# Editing a nanobody against a TlpA family disulfide reductase

The target is a TlpA family protein disulfide reductase from Telmatospirillum.

Target sequence: MTARWKRTLLAASLLLAAGAMPAAGPVAAAEPRTLPAITFLDRDGHTVTLDAFKGKVVILDFWATWCPPCREEFPQLDAMQGHLSEKGVVVVAVSVDRGGLKAVDRFFAETHVKNLDKYYDVSGASAHSLGIDGLPTTLVLDRQGREAARYVGYISWSSPETVALLQRLLAGG

Starting nanobody, numbered sequentially like the target: DVQLQASGGGSVQAGGSLRLSCVASQNIFSNYDVGWYRQVPGSQRERVALIMGDRIFYAGSVEGRFTISRDNAKNSIYLQMNNLKPEDSAVYYCRAVYYRDYWGQGTQVTVSS

Structure prediction before any mutation:
């Protein structure tokens, strides 16, 4: 299923800023928060930090192959990476499977993931450091790597609230 | 919609034990990430114990004294609390994360010195 990103949200974000509208939308316009330093691995086993993604809006997703709502959300995330990469959005899906890259490889092959890169943290320490107590949990980071939103459980990335947030973060920064 | 009901709280002397129970209105716990949290008025809710996949986590202040468990046949999770201290007094909440984030209403634990 292809995700549709409404172009009008960019204009709505500008209008809200110009009109001094309160930040009372469904996704709170809370001050972005600096995250603790975390590390995880890429497909080659190299250490990755969030600095690798600065300059981009990041959808940081923590998941596992044994997590049913994670598996259900994954096609949305894959489609988003395919459609939004040129707009400056990157999806960083970090598996906490104890099976590491092998578990991720098997899942990607079984489900035909096309656009997402493979990231993992066998220790689970990155999720723990971020206070992630259940899967899936997704953080949306601004272009400076600060947390602008956090979603626990399954969400629809086509909702007006999530679309408006991404548009605002892409426009700002 | 899923409801979580926490029970088993009460008053106990320091050094005593309590067992908290959390029952779901639907059969949801087999694959859920589940946990117990506590809150003292005026403070933020703190993680006490968590089962996430095959990992179990405890707050340092309760490790060795508290045990989280899950019984899928009874659609329940538990928190066994031993050697209770006055600083354990709080409202205890159960939580389950799956497609959505579910919270129980809480059960009061009061430990007197």
């Amino acid at each position: 299923m292809t995700a549709r990103w409404k172009r009008t949200l960019l204009a709505a974000s500008l209008l809200l800023a110009a009109g001094a509208m309160p930040a009372a939308g469904p996704v709170a316009a809370a001050e972005p928060r600096t995250l603790p330093a975390i590390t995880f691995l890429d497909r080659d086993g190299h250490t990755v930090t969030l600095d690798a993604f600065k300059g981009k809006v990041v959808i940081l997703d923590f998941w596992a192959t044994w997590c049913p709502p994670c598996r259900e959300e994954f096609p949305q995330l894959d489609a988003m990476q395919g459609h939004l990469s040129e707009k400056g959005v990157v999806v960083v899906a970090v598996s906490v499977d104890r099976g590491g890259l092998k578990a991720v490889d098997r899942f990607f092959a079984e489900t035909h993931v096309k656009n997402l890169d493979k990231y993992y943290d066998v220790s689970g320490a990155s999720a723990h450091s971020l206070g992630i107590d259940g899967l899936p949990t997704t953080l949306v980071l601004d272009r400076q790597g600060r947390e602008a939103a956090r979603y626990v459980g399954y969400i629809s990335w086509s909702s007006p609230e999530t679309v408006a947030l991404l548009q605002r973060l892409l426009a700002g920064g | 919609d899923v409801q979580l009901q926490a029970s088993g709280g009460g008053s106990v002397q320091a050094g005593g034990s309590l067992r908290l129970s959390c029952v779901a209105s639907q059969n949801i716990f087999s694959n859920y990430d589940v946990g117990w949290y506590r809150q003292v008025p005026g403070s933020q809710r703190e993680r006490v114990a968590l089962i996430m996949g095959d990992r179990i986590f405890y707050a340092g202040s309760v490790e060795g004294r508290f045990t989280i468990s899950r019984d899928n046949a009874k659609n329940s999770i538990y928190l066994q609390m031993n050697n209770l201290k006055p600083e354990d007094s709080a409202v205890y909440y159960c939580r389950a994360v799956y497609y959505r984030d579910y919270w129980g209403q809480g059960t009061q634990v009061t430990v007197s010195s």

All structures and binding outcomes here were computed by a prediction model, not measured.

## The CDR loops around target L135 and P68

Trial 1 was D33N/D54Y/R55E/D101I. Binder D33 lay against target G134 and hydrogen-bonded to the L135 backbone, while binder D101 touched target V152. Binder D54 formed a salt bridge with target R98, and binder R55 hydrogen-bonded to the target backbone at V96 and V122. Predicted affinity was far lower, with no reliable pose. Glutamate cannot donate arginine's hydrogen bonds and tyrosine cannot keep the salt bridge, so either loss may have contributed.

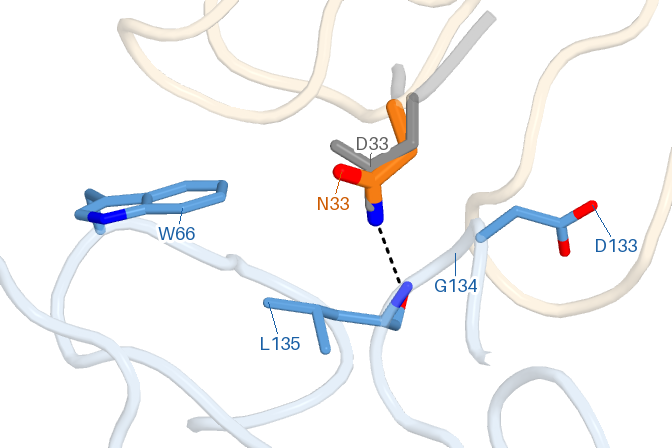
D33N near target W66, D133, G134 and L135, with the old side chain gray, the new one orange and target residues blue. Each close-up shows one of several predicted models, with close polar atoms joined by dashes; a bond that most other predictions lack is treated as absent in the text.

Trial 2 tested F57G/Y98S. Binder F57 grazed target H128, and binder Y98 rested on target P68 and P69. The pair was predicted to diminish binding sharply, and the model could not place the nanobody with confidence. Aromatic rings stack well on prolines, so shrinking Y98 probably cost useful surface, although F57 lost its ring too.

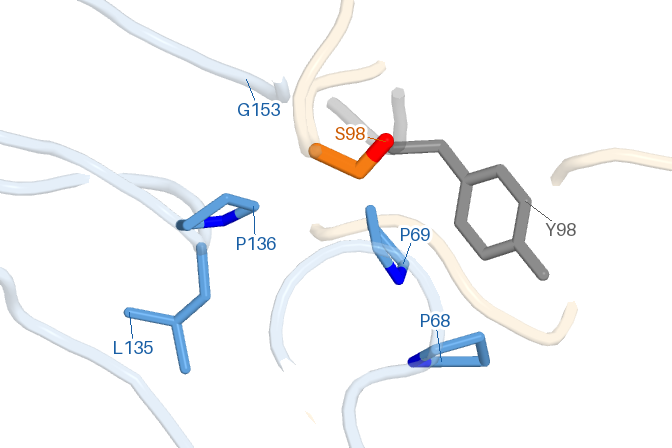
Y98S, overlaid on the earlier pose, near target P68 and P69.

Trial 3 tried D33N alone, at the contact with target G134 and L135. Predicted affinity was higher, and this became the working design. N33 sat against both residues. Asparagine keeps aspartate's shape without its charge, which may suit a spot near the target's acidic D133. Trial 1's loss therefore probably involved its other edits.

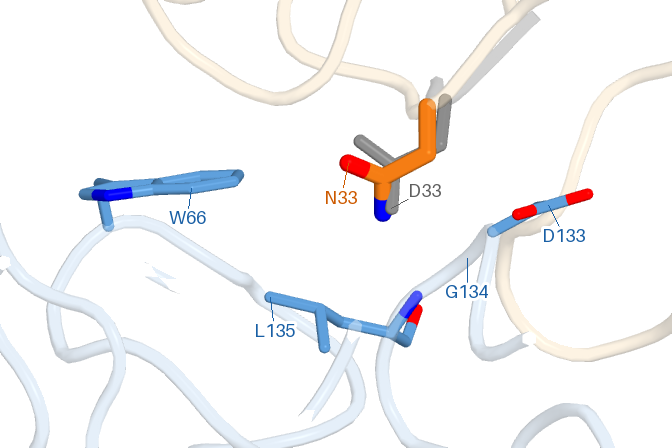
D33N beside target D133, G134 and L135.

Trial 4 combined L50K/V97F/Y99R/D101E. Binder L50 touched target D133, V97 touched target G134 and V152, and D101 also met V152. Binder Y99 lay against target P69, E72 and Y154, hydrogen-bonding to E72 and, backbone to backbone, to Y154. The variant was much less likely to bind, by the model, and had no dependable pose. Crowding at position 97 and losing the tyrosine ring are both plausible causes.

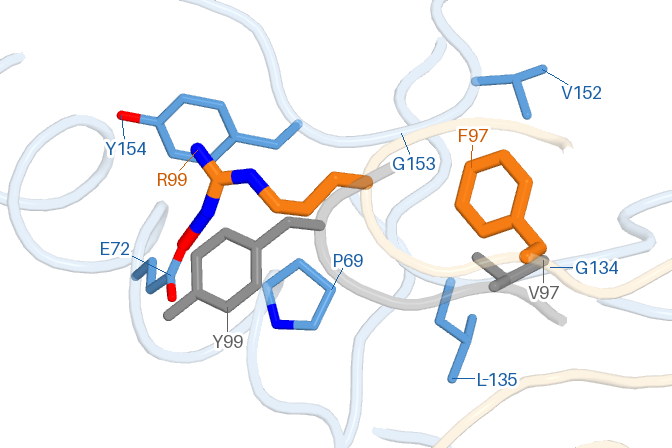
Y99R and V97F near target P69, E72, G134, V152 and Y154.

## The surface around target W66, H128 and D133

Trial 5 made S30V/N31S/M52W/Y98F. In the working design, S30 had no steady contact, N31 brushed target W66, M52 only skimmed W66 and the target's I132 to L135 loop, and Y98 covered the two prolines. The predicted effect was positive, and all four edits were kept.

W52 now pressed against target W66, V96, A127, H128, D133 and L135, and hydrogen-bonded to the D133 backbone. Binder F98 stayed on the prolines, V30 made no steady contact and S31 touched only lightly. Binder D54 stopped packing against target R98, and binder R95 lost a salt bridge to target D133. Tryptophan filling space that methionine left open is the likeliest source of the gain, though it was never tested alone.

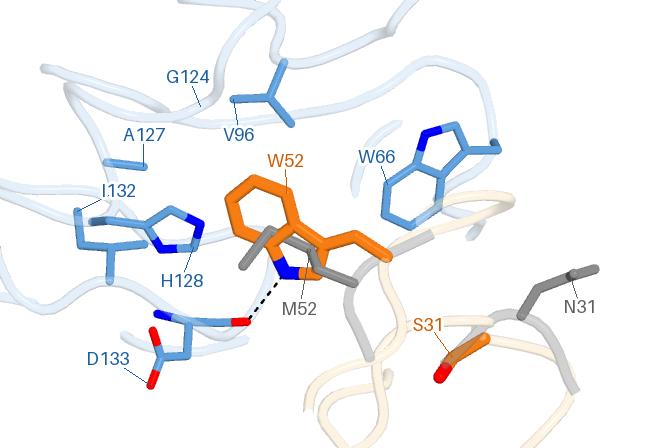
M52W and N31S near target W66, V96, H128 and D133.

Trial 6 was R95S/F98L. Binder R95 lightly touched target D133, G134 and V152, while F98 sat on target P68 and P69. Predicted affinity was much lower, and no trustworthy pose emerged. Leucine lacks a flat face for the prolines, but removing the arginine could have mattered as much.

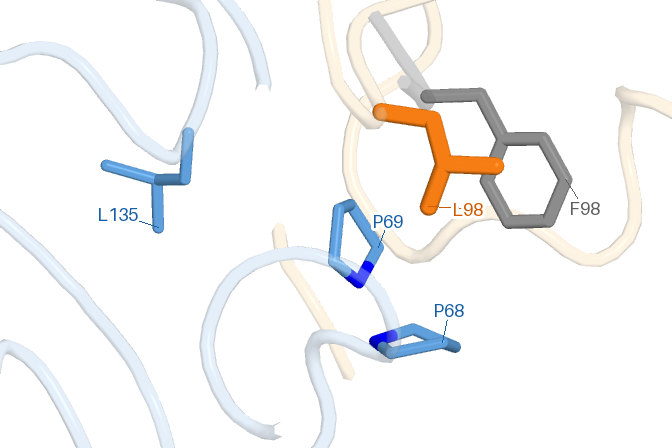
F98L, overlaid on the earlier pose, near target P68, P69 and L135.

Trial 7 introduced V34M/G53D. Binder V34 had no steady target contact, and G53 just reached target W66. The pair was predicted to boost binding and joined the working design. The pose shifted, D53 settled against W66, and binder F57 came to rest on target H128. M34 still made no steady contact. Adding a side chain at 53 may have improved the fit, though an indirect effect of M34 is also possible.

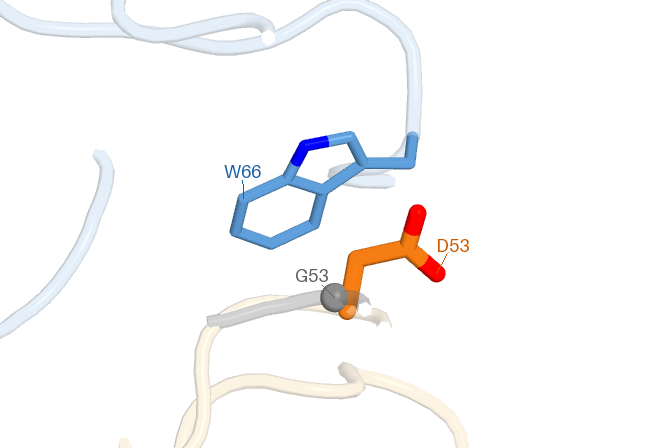
G53D beside target W66, with the old binder overlaid on the new pose.

Trial 8 changed only the ring resting on target H128, with F57V. The predicted effect was negative. Valine hardly reached the histidine, and binder W52 lost a contact with target G124. The larger side chain seems both to cover H128 and to help seat the tryptophan.

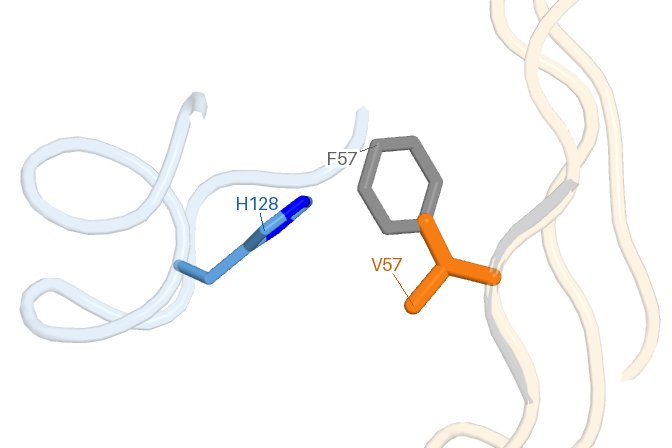
F57V beside target H128, with the old binder overlaid on the new pose.

Trial 9 paired L50R/R55G. Binder L50 lay against target H128 and D133, and R55 held the target backbone at V96 and V122. The nanobody was far less likely to bind, by the model, which found no convincing pose. Although glycine relieved a close approach of like charges with target R98, it also removed R55's hydrogen bonds. Arginine at 50 may additionally have fitted poorly near binder R47.

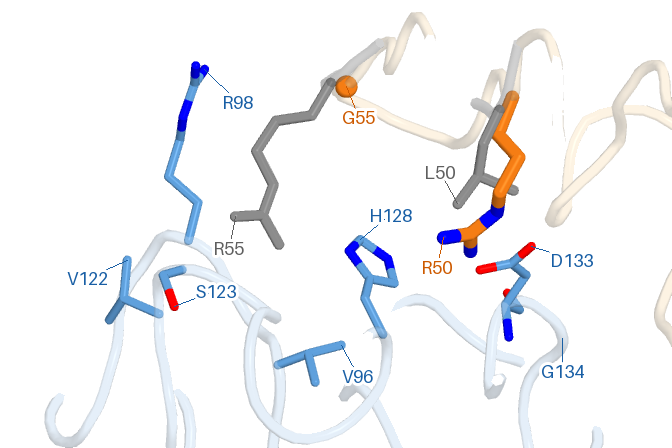
R55G and L50R, overlaid on the earlier pose, near target V96, R98, V122, H128 and D133.

## CDR3 and CDR2 across the binding site

Trial 10 tested V97H/R100Y. Binder V97 nestled against target G134 and V152, and R100 touched target L10. The predicted effect was strongly negative, leaving the pose uncertain. Histidine is bigger and more polar than valine and may not fit there, though the tyrosine's share is unknown.

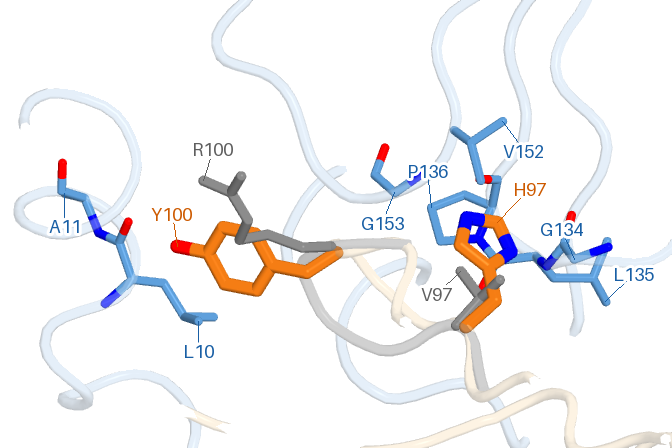
V97H and R100Y, overlaid on the earlier pose, near target L10, G134 and V152.

Trial 11 made L50F/R100M, replacing the residues that touched target H128 and D133, and target L10, respectively. Predicted affinity was essentially unchanged, so the working design stayed. F50 touched target D133 and G134, binder R47 gained packing against D133, and M100 had no steady contact. Position 50 apparently accepts a larger hydrophobic residue, and the L10 contact may be dispensable, unless the effects cancelled.

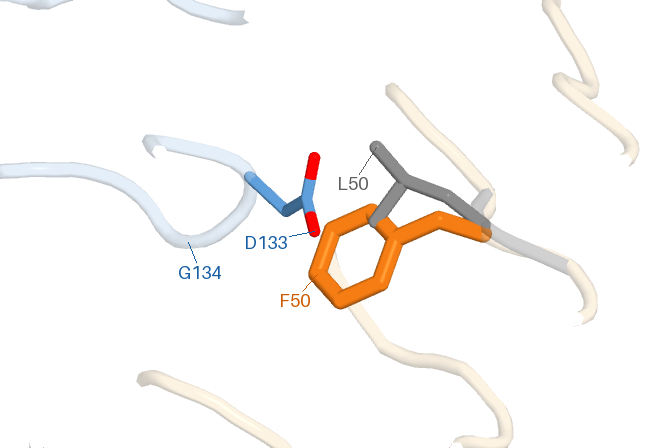
L50F near target D133 and G134, with the old binder overlaid on the new pose.

Trial 12 combined F57Y/V97I/F98Y/Y99R. Binder F57 rested on target H128 and V97 on target G134 and V152. Binder F98 and Y99 covered the target's W5, P68, P69, E72 and Y154 patch. The edits were predicted to diminish binding greatly.

The pose moved. Y57 left H128, binder W52 lost target G124, and neither Y98 nor R99 packed against target W5, while I97 kept valine's contacts. R99 formed a salt bridge with target E72 and kept the backbone bond to Y154, but lost the ring's packing. One new charge pair apparently could not replace so much aromatic contact.

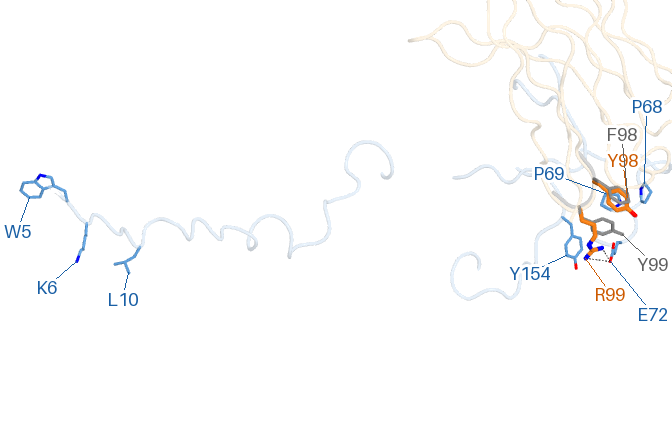
Y99R and F98Y near target W5, P68, P69, E72 and Y154.

Trial 13 made the single edit V97K, at the contact with target G134 and V152. Predicted affinity was far lower, with no credible pose. A long, charged side chain probably cannot be buried in this snug nonpolar spot, and crowding would also fit the earlier results with phenylalanine and histidine.

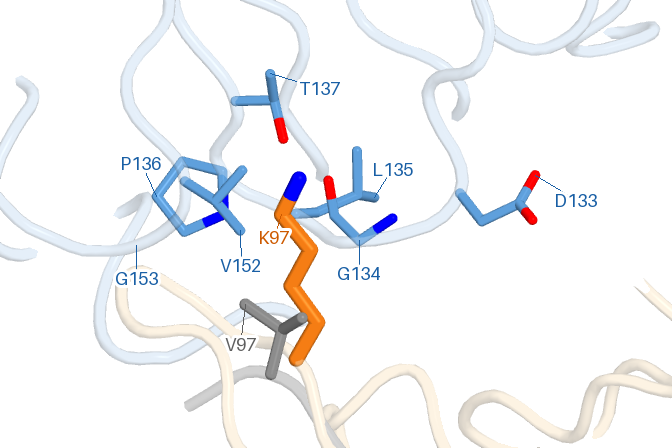
V97K, overlaid on the earlier pose, near target G134, L135 and V152.

Trial 14 was Y32W/R55F/R100V/D101M. Binder Y32 touched target W66, R55 bonded to the target's V96 and V122 backbone, and R100 and D101 met target L10 and V152, respectively. By the model, binding became much less likely, and the pose was unresolved. Like glutamate and glycine, phenylalanine cannot supply R55's side-chain hydrogen bonds, a recurring suspect that was never isolated.

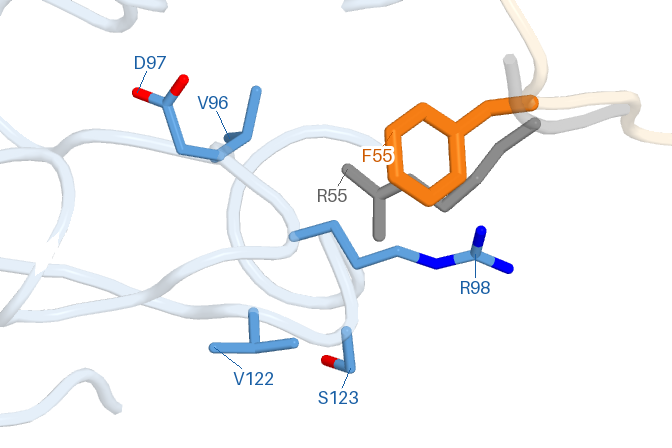
R55F, overlaid on the earlier pose, near target V96, R98 and V122.

Trial 15 tried D53E/D54N/F98Y/Y99N. Binder D53 touched target W66, D54 paired with target R98, and F98 and Y99 covered the patch around the target prolines. The predicted effect was large and negative.

In a shifted pose, E53 gained a hydrogen bond to W66, but N54 lost the salt bridge and N99 kept only the backbone bond to target Y154. Binder Y98 lost target W5, and binder Y37 stopped packing against target D133. The missing ring and charge pair probably outweighed the new bond.

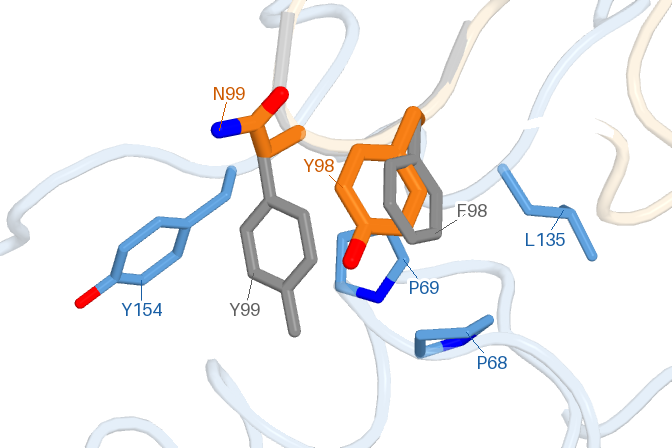
Y99N and F98Y near target P68, P69 and Y154, with the old binder overlaid on the new pose.

Trial 16 tested R95L, at a residue only lightly touching target D133, G134 and V152. This was predicted to diminish binding severely, and no reliable pose remained. Such faint contacts do not explain the loss. The arginine may offset D133's charge or support the shape of CDR3, which would fit trial 6 too.

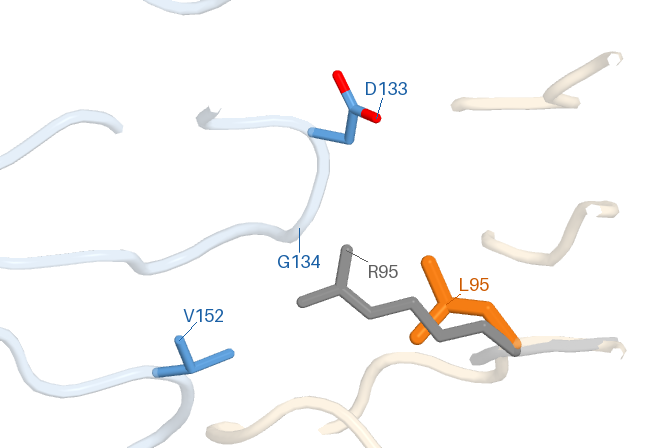
R95L, overlaid on the earlier pose, near target D133, G134 and V152.

## The whole interface

The best design came from trial 7 and carried S30V/N31S/D33N/V34M/M52W/G53D/Y98F. Its predicted affinity was far higher than the starting nanobody's, and its interface was modelled with confidence.

Final sequence: DVQLQASGGGSVQAGGSLRLSCVASQNIFVSYNMGWYRQVPGSQRERVALIWDDRIFYAGSVEGRFTISRDNAKNSIYLQMNNLKPEDSAVYYCRAVFYRDYWGQGTQVTVSS

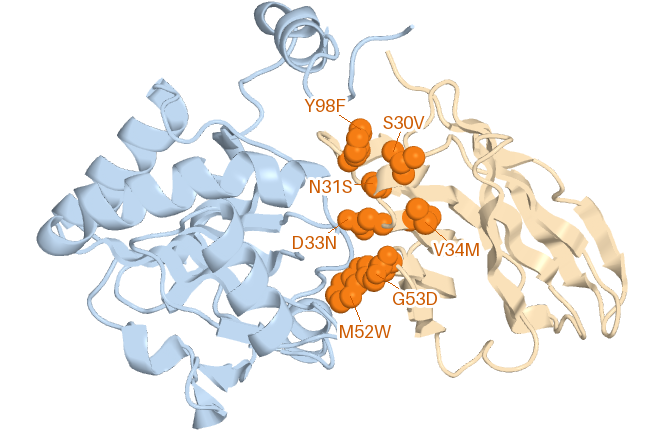
The final complex, with the target pale blue, the binder pale orange and side chains that differ from the start as orange spheres.

Around the target's D133 to L135 loop, the predictions favor neutral asparagine at binder position 33, tryptophan at 52 reaching toward target W66, and phenylalanine at 57 on target H128. Binder Y37 and R47 provide polar partners for target D133, and position 50 appears to suit a hydrophobic residue. Binder D53 on target W66, D54 paired with target R98, and R55 bonded to the target backbone look worth keeping, though that evidence comes from grouped edits.

In CDR3, the predictions favor arginine at 95, a compact nonpolar residue at 97, and aromatic rings at 98 and 99 over the target prolines. The clearest things to avoid are lysine at 97, leucine at 95 and valine at 57, each of which lowered predicted affinity on its own. Giving up an aromatic ring for a new polar contact also looks like a poor trade.